# Design review: a nanobody against a DUF1636 domain-containing protein

The target is a DUF1636 domain-containing protein from Alphaproteobacteria; residues in both chains are numbered sequentially from the first one shown.

Target sequence: MTVFVCTTCRHPDDATDAQPRAGARLAAMLAQPREGVEVREVECLANCKRGPSVAMARPGGWSYVFGGLSPADAAAVLEGAQLLSGSADGLMPWRGRPEPLKRGLVARIPPLPGAPA

Starting nanobody, the first baseline: DVQLVESGGGLVQPGGSLRLSCAYSGSSYRVAVVDWYRQAPGKERELVAGIYRRVSTYADSTNYADSVKGRFTISRDSAKNTVYLQMNSLKPEDTAVYYCNAMAVSYYRAGEYWGQGTQVTVSS

Structure prediction before any mutation:
């Protein structure tokens, strides 16, 4: 499964000229992912109004978009990715989900049509 | 938790050089982002240089404040758990307390940590 992290997002609590941006700092915190989780940097997920954002995608499963994150949420992001990766029904479980991934949920997207299990 | 210890500060003549070290420890954490900040008396703390791992290259990237570009170099020795700031062509305006800042992650949590600072004085 893959986690896409937006490297250009700012955090609303940061100085406007802070570098590297909060999204790039979050990506650095994710650079050694857990087993079964690939992390990829992207320049934009079109969610800059909600702060640092990630998208999680799994073949045969649901995809998720989260915003309102910070670099300090890196452990929560990795835990959420593992929950999605290990899920039998292709959904990220609500019970036991880290709080940043409950509060920050933007959307979930059904599995792609025509992709066999 | 992560512990940070700065060293290498001191008094130096203009045009001289110093190398600051930031040694970090914390057996369950990976230090992902290290920044050097400085604060001169009566001024706000400012970012000087940073080093962070890029996912796409699995290599460190660096950034510098405009006021130090070409004079300062940040580097990491992962085997020694230490980040260095090589400061060349020092000027009186570089006089400040220099602080190491690290962002680190473990299996269960992530956090931001500061050292206590080291004084750098550039004076003739």
């Amino acid at each position: 499964m893959t986690v896409f992290v937006c490297t250009t997002c700012r955090h609303p609590d940061d100085a406007t000229d802070a570098q590297p941006r909060a999204g790039a700092r979050l990506a650095a915190m994710l650079a050694q992912p857990r087993e079964g989780v690939e992390v990829r940097e992207v320049e934009c997920l079109a969610n800059c109004k909600r702060g640092p954002s990630v998208a999680m995608a799994r073949p045969g499963g649901w995809s998720y978009v989260f915003g309102g994150l910070s670099p300090a949420d890196a452990a929560a992001v990795l835990e959420g990715a593992q929950l999605l990766s290990g899920s039998a029904d292709g959904l990220m479980p609500w019970r036991g989900r880290p709080e940043p991934l409950k509060r920050g949920l933007v959307a979930r997207i059904p599995p792609l049509p025509g992709a066999p299990a | 938790d992560v512990q940070l210890v700065e060293s290498g500060g001191g008094l130096v003549q203009p045009g001289g050089s110093l190398r600051l070290s930031c040694a970090y420890s914390g057996s369950s954490y990976r230090v992902a982002v290290v920044d050097w900040y400085r604060q001169a008396p009566g001024k706000e703390r400012e970012l000087v240089a940073g080093i962070y791992r890029r996912v796409s290259t699995y290599a460190d990237s660096t950034n510098y404040a405009d006021s130090v570009k070409g004079r300062f170099t940040i580097s990491r020795d992962s085997a020694k758990n230490t980040v260095y700031l090589q400061m060349n062509s020092l000027k009186p305006e570089d006089t400040a307390v220099y602080y190491c800042n690290a962002m680190a992650v473990s299996y269960y949590r992530a956090g931001e940590y500061w050292g206590q600072g080291t004084q750098v004085t550039v004076s003739s």

Every structure and every binding outcome described here was computed, and none was measured.

## 1. Ala32 to Asn

On the binder, Ala32 to Asn: predicted binding came out far below the baseline, which stayed as it was. Ala32 sits in CDR1, and in the baseline its small side chain lay against the target's Ala28 and Met29. The variant gave no pose reliable enough to show where Asn32 would go. A likely reason is that a larger, polar side chain was poorly accommodated at a snug, mostly nonpolar contact.

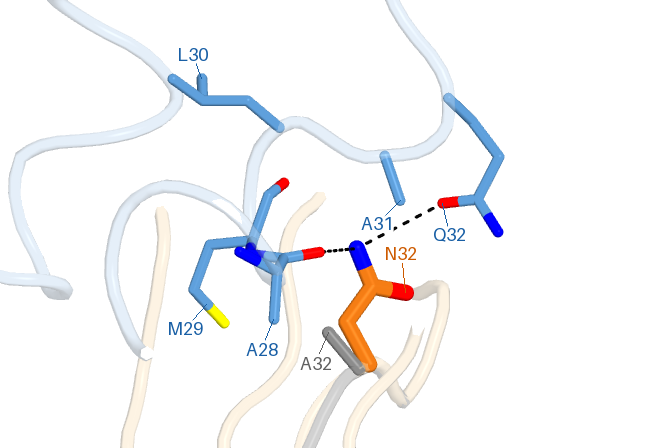
Binder Ala32 (gray) replaced by Asn (orange), with target residues Ala28, Met29, Leu30, Ala31 and Gln32 in blue. The close-ups each come from a single predicted structure, whose polar contacts are dashed; the text goes by what most predictions agree on, which may be fewer bonds.

## 2. Arg30 to Lys, Tyr52 to Pro and Ala110 to Asn

The variant carrying Arg30 to Lys, Tyr52 to Pro and Ala110 to Asn was predicted to bind the target far less tightly than the baseline, so none of the three was kept. In the baseline, Arg30 in CDR1 hydrogen-bonded through its side chain to the backbone of the target's Ala28 and Met29 and to Gln32. Tyr52 in CDR2 lay over the target's Pro20 and Ala28, and Ala110 in CDR3 rested on Ala72. The model could not place the new side chains with confidence. Proline has no aromatic ring to replace tyrosine's broad contact, which may have contributed, but the trial cannot divide the loss among the three replacements.

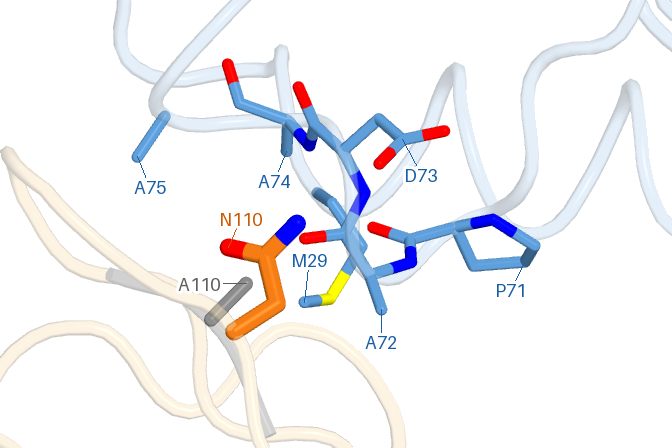
Binder Ala110 replaced by Asn, with the variant laid onto the earlier design's pose, near target residues Met29, Pro71, Ala72, Asp73, Ala74 and Ala75.

## 3. Ser106 to Thr and Tyr107 to Arg

Ser106 to Thr with Tyr107 to Arg, set against the baseline for predicted binding: the advantage went to the baseline, by a plain margin, and it was retained. Both residues are in CDR3. Ser106 had only marginal contact with the target's Arg34 and Ala75, and Thr106 kept just a slight touch on Arg34. Tyr107 had both hydrogen-bonded to Arg34 through its own backbone and covered it with its ring. Arg107 kept the backbone bond but lost the side-chain packing. Placing a positive charge near the target's own arginine may have been unfavorable, though the paired change at 106 leaves that unproven.

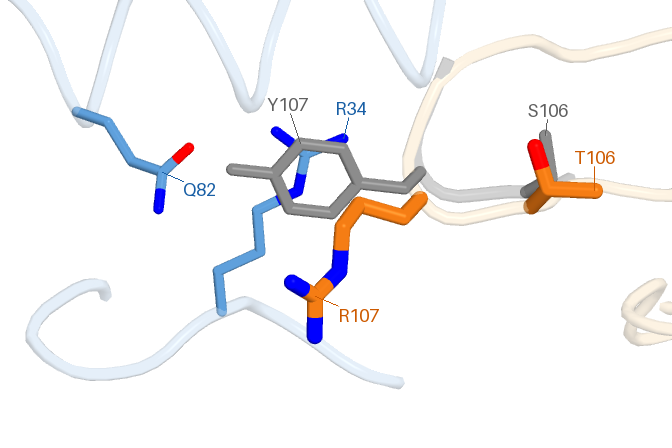
Binder Tyr107 replaced by Arg and Ser106 by Thr, beside target residues Arg34 and Gln82.

## 4. Arg54 to Lys

The Arg54 to Lys replacement was predicted to leave affinity for the target about the same, and the baseline did not change. Arg54, in CDR2, formed a salt bridge with the target's Glu41. Lys54 stayed positively charged but made only slight contact with that glutamate in the model. Elsewhere, the side chain of the binder's Tyr107 gained a hydrogen bond to the target's Gln82. That gain may have offset the weaker contact at Glu41, but the contacts alone cannot settle the balance.

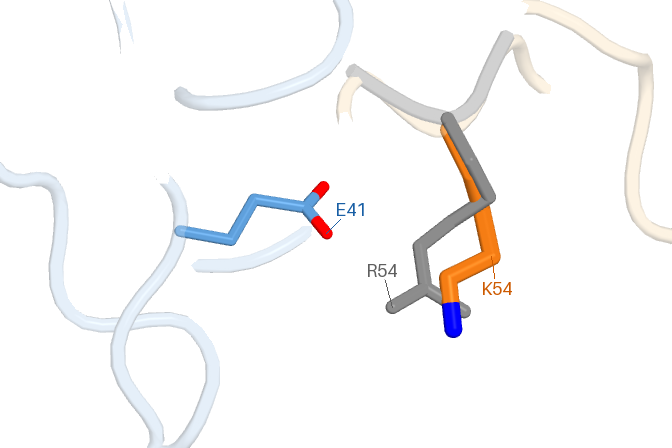
Binder Arg54 replaced by Lys, facing target residue Glu41.

## 5. Ala104 to Ile

Ala104 to Ile was predicted to weaken binding to the target by a large margin, so Ala104 remained in the baseline. This CDR3 alanine had only a glancing contact with the target's Met29, and no trustworthy placement emerged for Ile104. The old contact was too small for its loss to explain so large a drop. The added bulk may instead have been hard to fit where the loop meets the target, a useful reminder that a residue with little contact is not necessarily free to grow.

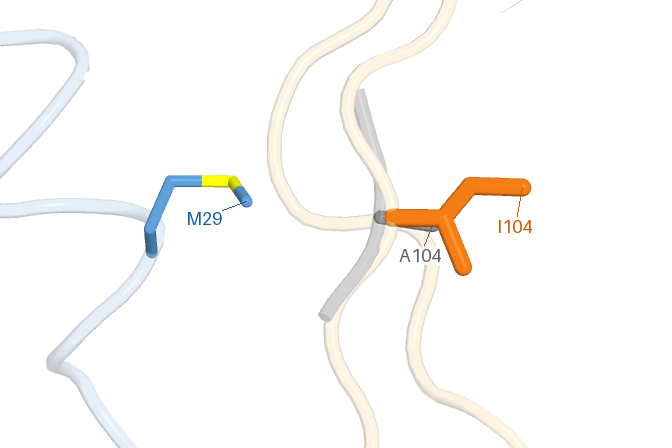
Binder Ala104 replaced by Ile, close to target residue Met29.

## 6. Tyr107 to Lys

On the binder, Tyr107 to Lys: predicted binding was roughly level with the baseline, which was left in place. Lys107 kept the hydrogen bond from its own backbone to the target's Arg34 but lost the packing of the tyrosine ring. Since that bond does not depend on side-chain identity, its survival may help explain why the change was tolerated. The result also tempers the reading of the earlier Arg107 pair: a positive charge here was not enough on its own to lower the predicted ranking.

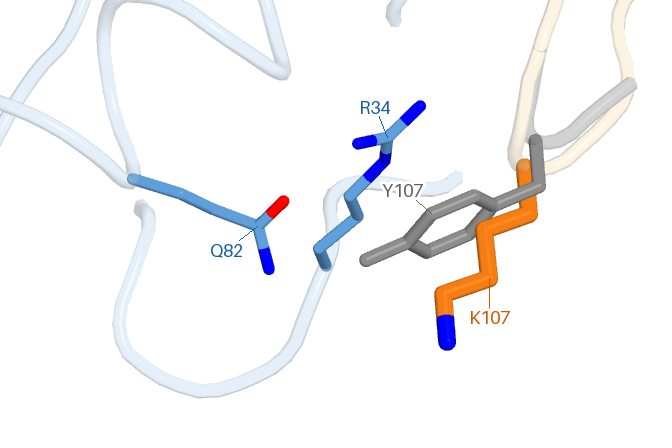
Binder Tyr107 replaced by Lys, beside target residues Arg34 and Gln82.

## 7. Ala32 to Ile, Val55 to Lys and Ser106 to Ile

The variant with Ala32 to Ile, Val55 to Lys and Ser106 to Ile was predicted to bind the target much less tightly than the baseline, and it was set aside. Ala32 lay against the target's Ala28 and Met29. Val55, in CDR2, packed on the target's Ala31, Val39 and Glu41, and its backbone hydrogen-bonded to Glu41. Ser106 contributed little. No new contact could be read with confidence. Exchanging nonpolar Val55 for a charged lysine probably sacrificed hydrophobic packing, but any of the three changes could have done the damage.

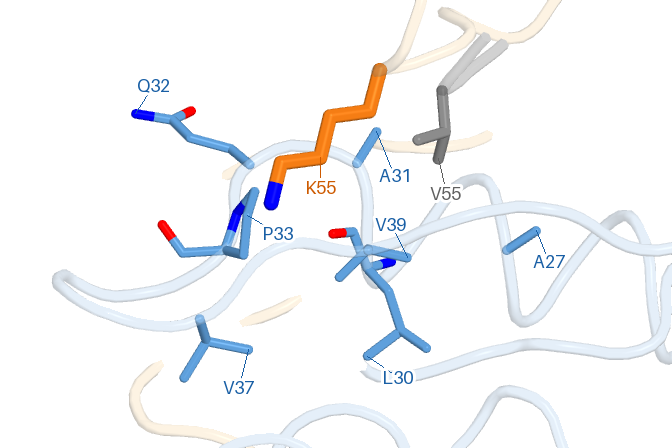
Binder Val55 replaced by Lys, with the variant laid onto the earlier design's pose, among target residues Ala27, Leu30, Ala31, Gln32, Pro33, Val37 and Val39.

## 8. Asp35 to Glu, Tyr52 to Lys and Ser106 to Asp

Asp35 to Glu, Tyr52 to Lys and Ser106 to Asp, against the baseline in predicted binding: a large advantage to the baseline, which stood. Asp35 in CDR1 formed a salt bridge with the target's Arg25, while Tyr52 covered Pro20 and Ala28. The variant's contacts were too uncertain to interpret. Glu35 preserved the negative charge, so the loss of the aromatic surface at 52 is a plausible contributor; the longer acid at 35 and the new charge at 106 remain equally open possibilities.

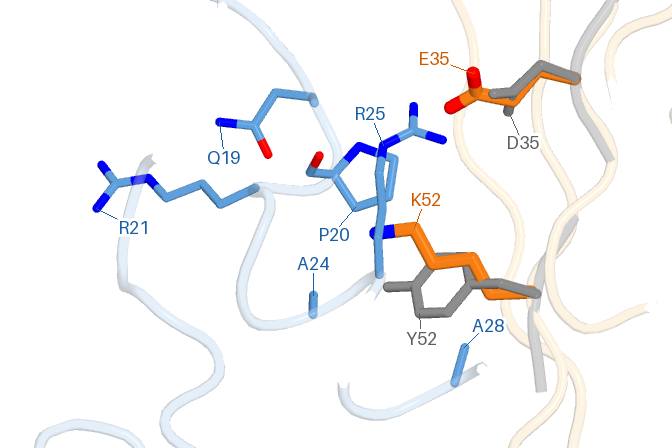
Binder Tyr52 replaced by Lys and Asp35 by Glu, with the variant laid onto the earlier design's pose, near target residues Gln19, Pro20, Arg21, Ala24, Arg25 and Ala28.

## 9. Ala32 to Asp and Tyr52 to Met

The paired replacement of Ala32 with Asp and Tyr52 with Met was predicted to compromise affinity for the target severely, leaving the baseline unchanged. Both positions faced the target's Ala28, with Ala32 also touching Met29 and Tyr52 also touching Pro20. The model offered no dependable view of either new side chain. A negative charge at 32 would be expected to sit poorly against those nonpolar side chains. Methionine, though hydrophobic, lacks tyrosine's ring, and the pair does not show which change mattered more.

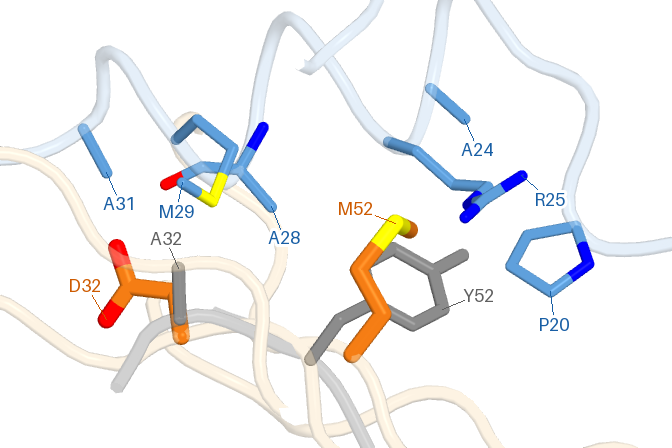
Binder Tyr52 replaced by Met and Ala32 by Asp, around target residues Pro20, Ala24, Arg25, Ala28, Met29 and Ala31.

## 10. Val33 to Ile

Val33 to Ile was predicted to strengthen binding to the target, and the variant became the new baseline. Val33, in CDR1, had packed on the target's Arg25. Ile33 kept that contact and extended it to Ala28 and Met29, while the side chain of the binder's Tyr107 gained a hydrogen bond to the target's Gln82. The extra carbon of isoleucine probably helped by filling more of this largely nonpolar surface.

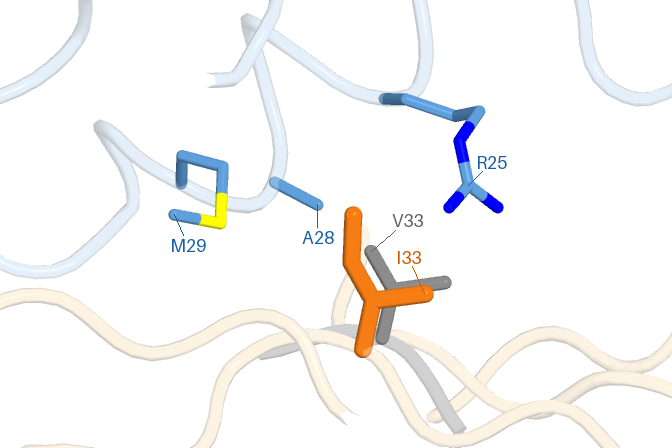
Binder Val33 replaced by Ile, against target residues Arg25, Ala28 and Met29.

## 11. Ala32 to Asn and Val105 to Ile

On the binder, Ala32 to Asn with Val105 to Ile: predicted binding rose plainly above the baseline, and both replacements were carried forward. Asn32 still packed on the target's Met29, and its side chain now hydrogen-bonded to the backbone of Ala28 and Ala31. In CDR3, Val105 had touched Met29 and Ala75; Ile105 reached Gln32 and Ala74 as well. The binder's Asn63 also gained a side-chain bond to the backbone of the target's Gln19, while Arg30 lost its bonds to the backbone of Ala28 and Met29 and its packing on Gln32.

Asn32 had fared badly alone in the starting design. Here it came with Ile33 already present and Ile105 added, so its acceptance may depend on its neighbors. The trial does not isolate its contribution from that of Ile105.

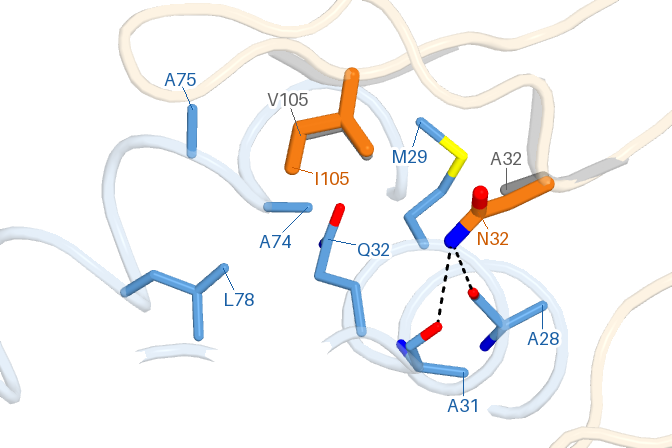
Binder Val105 replaced by Ile and Ala32 by Asn, near target residues Ala28, Met29, Ala31, Gln32, Ala74, Ala75 and Leu78.

## 12. Arg30 to Gln and Ile105 to Tyr

The variant with Arg30 to Gln and Ile105 to Tyr was predicted to bind the target less tightly than the baseline, which was kept. Arg30 had only slight contact with the target's Gln32 and Pro33 by this stage, and Gln30 had no lasting contact. Tyr105 still packed on Met29, Gln32 and Ala75, and its side chain gained a hydrogen bond to Met29's backbone, but it lost Ala74. Meanwhile, the binder's Tyr107 lost its contacts with Arg34 and Gln82. The larger aromatic side chain may have disturbed the neighboring loop, costing more than its new bond returned.

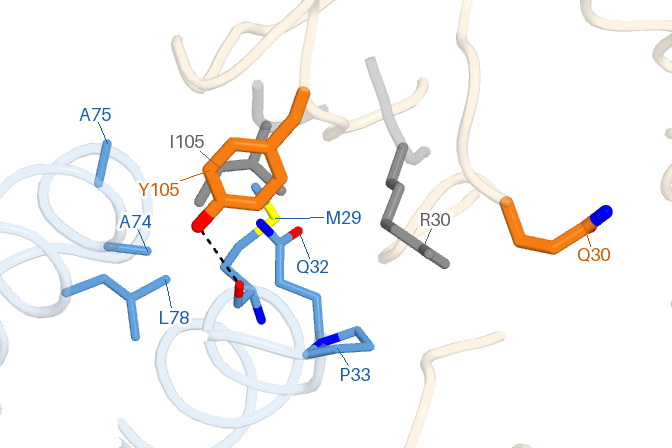
Binder Ile105 replaced by Tyr and Arg30 by Gln, near target residues Met29, Gln32, Pro33, Ala74, Ala75 and Leu78.

## 13. Tyr58 to Arg, Ile105 to Glu and Arg109 to Pro

Tyr58 to Arg, Ile105 to Glu and Arg109 to Pro, compared with the baseline for predicted binding: the baseline held a large advantage and remained in use. Tyr58 in CDR2 had packed on the target's Ala31 and Gln32, Ile105 on Met29, Gln32, Ala74 and Ala75, and Arg109 had barely met Ala75. The replacements had no confidently modeled contacts. Putting a negative charge at 105, amid mostly nonpolar neighbors, was probably unfavorable, although the other two changes cannot be cleared.

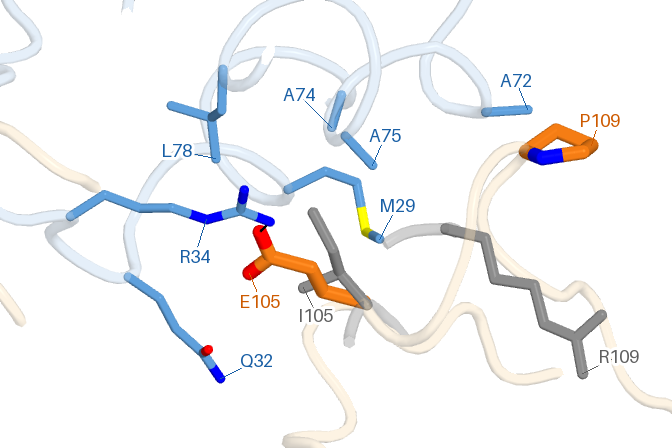
Binder Ile105 replaced by Glu and Arg109 by Pro, near target residues Met29, Gln32, Arg34, Ala72, Ala74, Ala75 and Leu78.

## 14. Ile33 to Val

The Ile33 to Val replacement was predicted to compromise affinity for the target, and Ile33 stayed in the baseline. Val33 kept its packing on the target's Met29 but lost contact with Arg25 and Ala28. Asn32 gained a side-chain hydrogen bond to Met29's backbone, whereas Asn63 lost its bond to the backbone of Gln19. The smaller side chain probably left less nonpolar contact, in keeping with the earlier Val33 to Ile result.

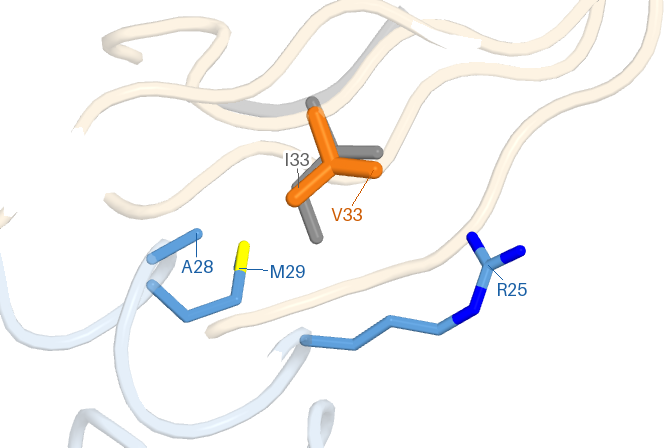
Binder Ile33 replaced by Val, against target residues Arg25, Ala28 and Met29.

## 15. Ile33 to Phe, Met103 to Asn and Arg109 to Ile

Ile33 to Phe, Met103 to Asn and Arg109 to Ile were together predicted to weaken binding to the target greatly, so the baseline carried on unchanged. Ile33 had packed on the target's Arg25, Ala28 and Met29. Met103 in CDR3 had covered Met29, Pro71 and Ala72, and Arg109 had only brushed Ala75. The variant's arrangement remained unresolved. Replacing Met103 with polar asparagine may have weakened a hydrophobic contact, but Phe33 and Ile109 are also possible causes.

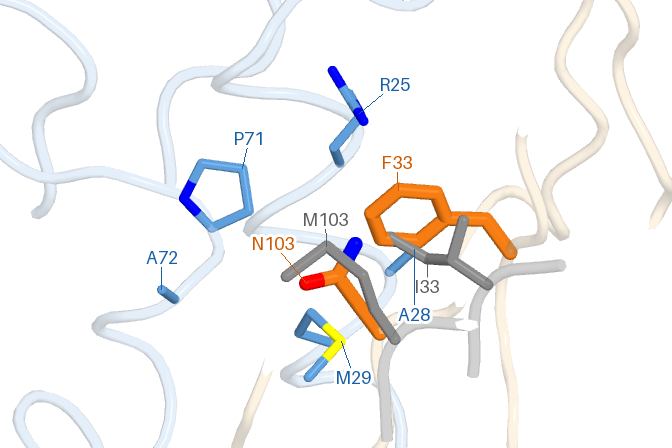
Binder Ile33 replaced by Phe and Met103 by Asn, near target residues Arg25, Ala28, Met29, Pro71 and Ala72.

## 16. Ser28 to Gly, Arg30 to Ser and Tyr58 to Val

On the binder, Ser28 to Gly, Arg30 to Ser and Tyr58 to Val: predicted binding improved plainly on the baseline, and all three replacements were adopted. Position 28 had no stable target contact before or after. Ser30 exchanged arginine's slight touch for a side-chain hydrogen bond to the target's Gln32. Val58 gave up tyrosine's packing on Ala31 and Gln32, Asn32 lost its bond to Ala31's backbone, and Ile105 no longer packed on Gln32. The short polar side chain at 30 may have helped, but the contacts do not fully explain a gain that came alongside several losses.

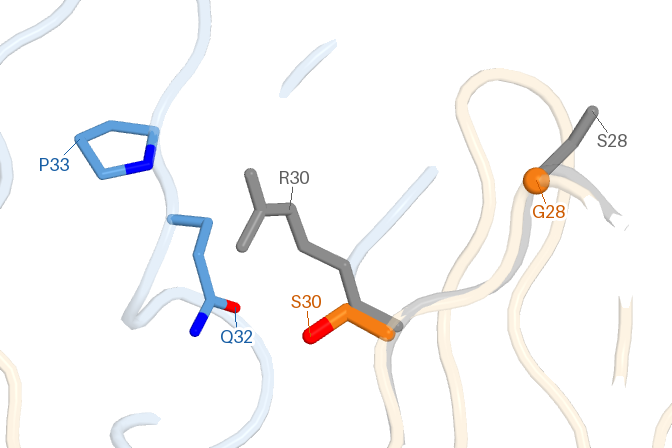
Binder Arg30 replaced by Ser and Ser28 by Gly, near target residues Gln32 and Pro33.

## The best design

The last variant was the best overall, predicted to bind far better than the starting nanobody: DVQLVESGGGLVQPGGSLRLSCAYSGSGYSVNIVDWYRQAPGKERELVAGIYRRVSTVADSTNYADSVKGRFTISRDSAKNTVYLQMNSLKPEDTAVYYCNAMAISYYRAGEYWGQGTQVTVSS

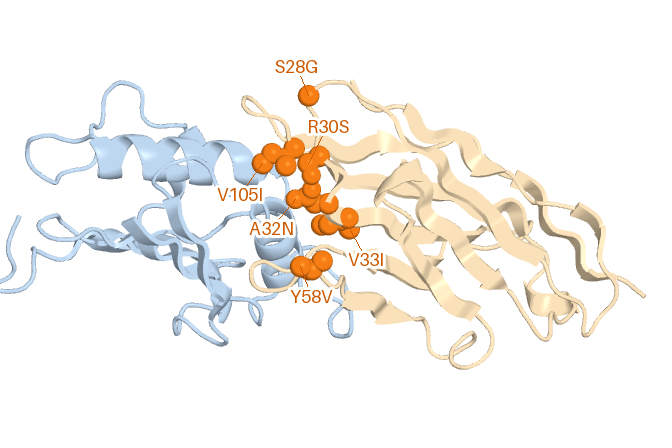
The whole final complex, with the target in pale blue, the binder in pale orange, and the side chains that differ from the start as orange spheres.

## What this target wants from a binder

The predictions favor a nonpolar center with charged contacts around it. Binder position 33 offers the clearest lesson: isoleucine beat valine in both directions of exchange, filling space against the target's Arg25, Ala28 and Met29. Phenylalanine there appeared only in a failed combination. At 105, isoleucine belonged to an improving pair, while tyrosine and glutamate appeared in losing combinations. A medium-sized hydrophobic residue is therefore the safer choice.

Keep Met103 over the target's Met29, Pro71 and Ala72, Val55 against Val39 and Glu41, and Tyr52 over Pro20 and Ala28. Polar or charged replacements at 103 and 55, and proline, lysine or methionine at 52, all appeared in losing groups, though none was tested alone. Ala110 also merits caution, since its only replacement, asparagine, was in such a group. Ala104 should stay small: isoleucine alone caused a large predicted loss.

For charge, retain Asp35 opposite the target's Arg25; glutamate was tried only in a losing group. A basic residue at 54 suits Glu41, with arginine and lysine predicted to perform about equally. Position 107 is more forgiving: lysine alone held level, while arginine fell behind only alongside Thr106.

Position 32 depends on context. Asparagine failed alone in the starting design but belonged to a later improving pair, and in the best design it contacts Ala28, Met29 and Gln32. Aspartate and isoleucine there appeared only in losing groups. Ser30 and Val58 are worth keeping together with Gly28, since their separate effects are unknown. The chief things to avoid are added bulk at 104 and, more tentatively, charge at 32, 55 or 105.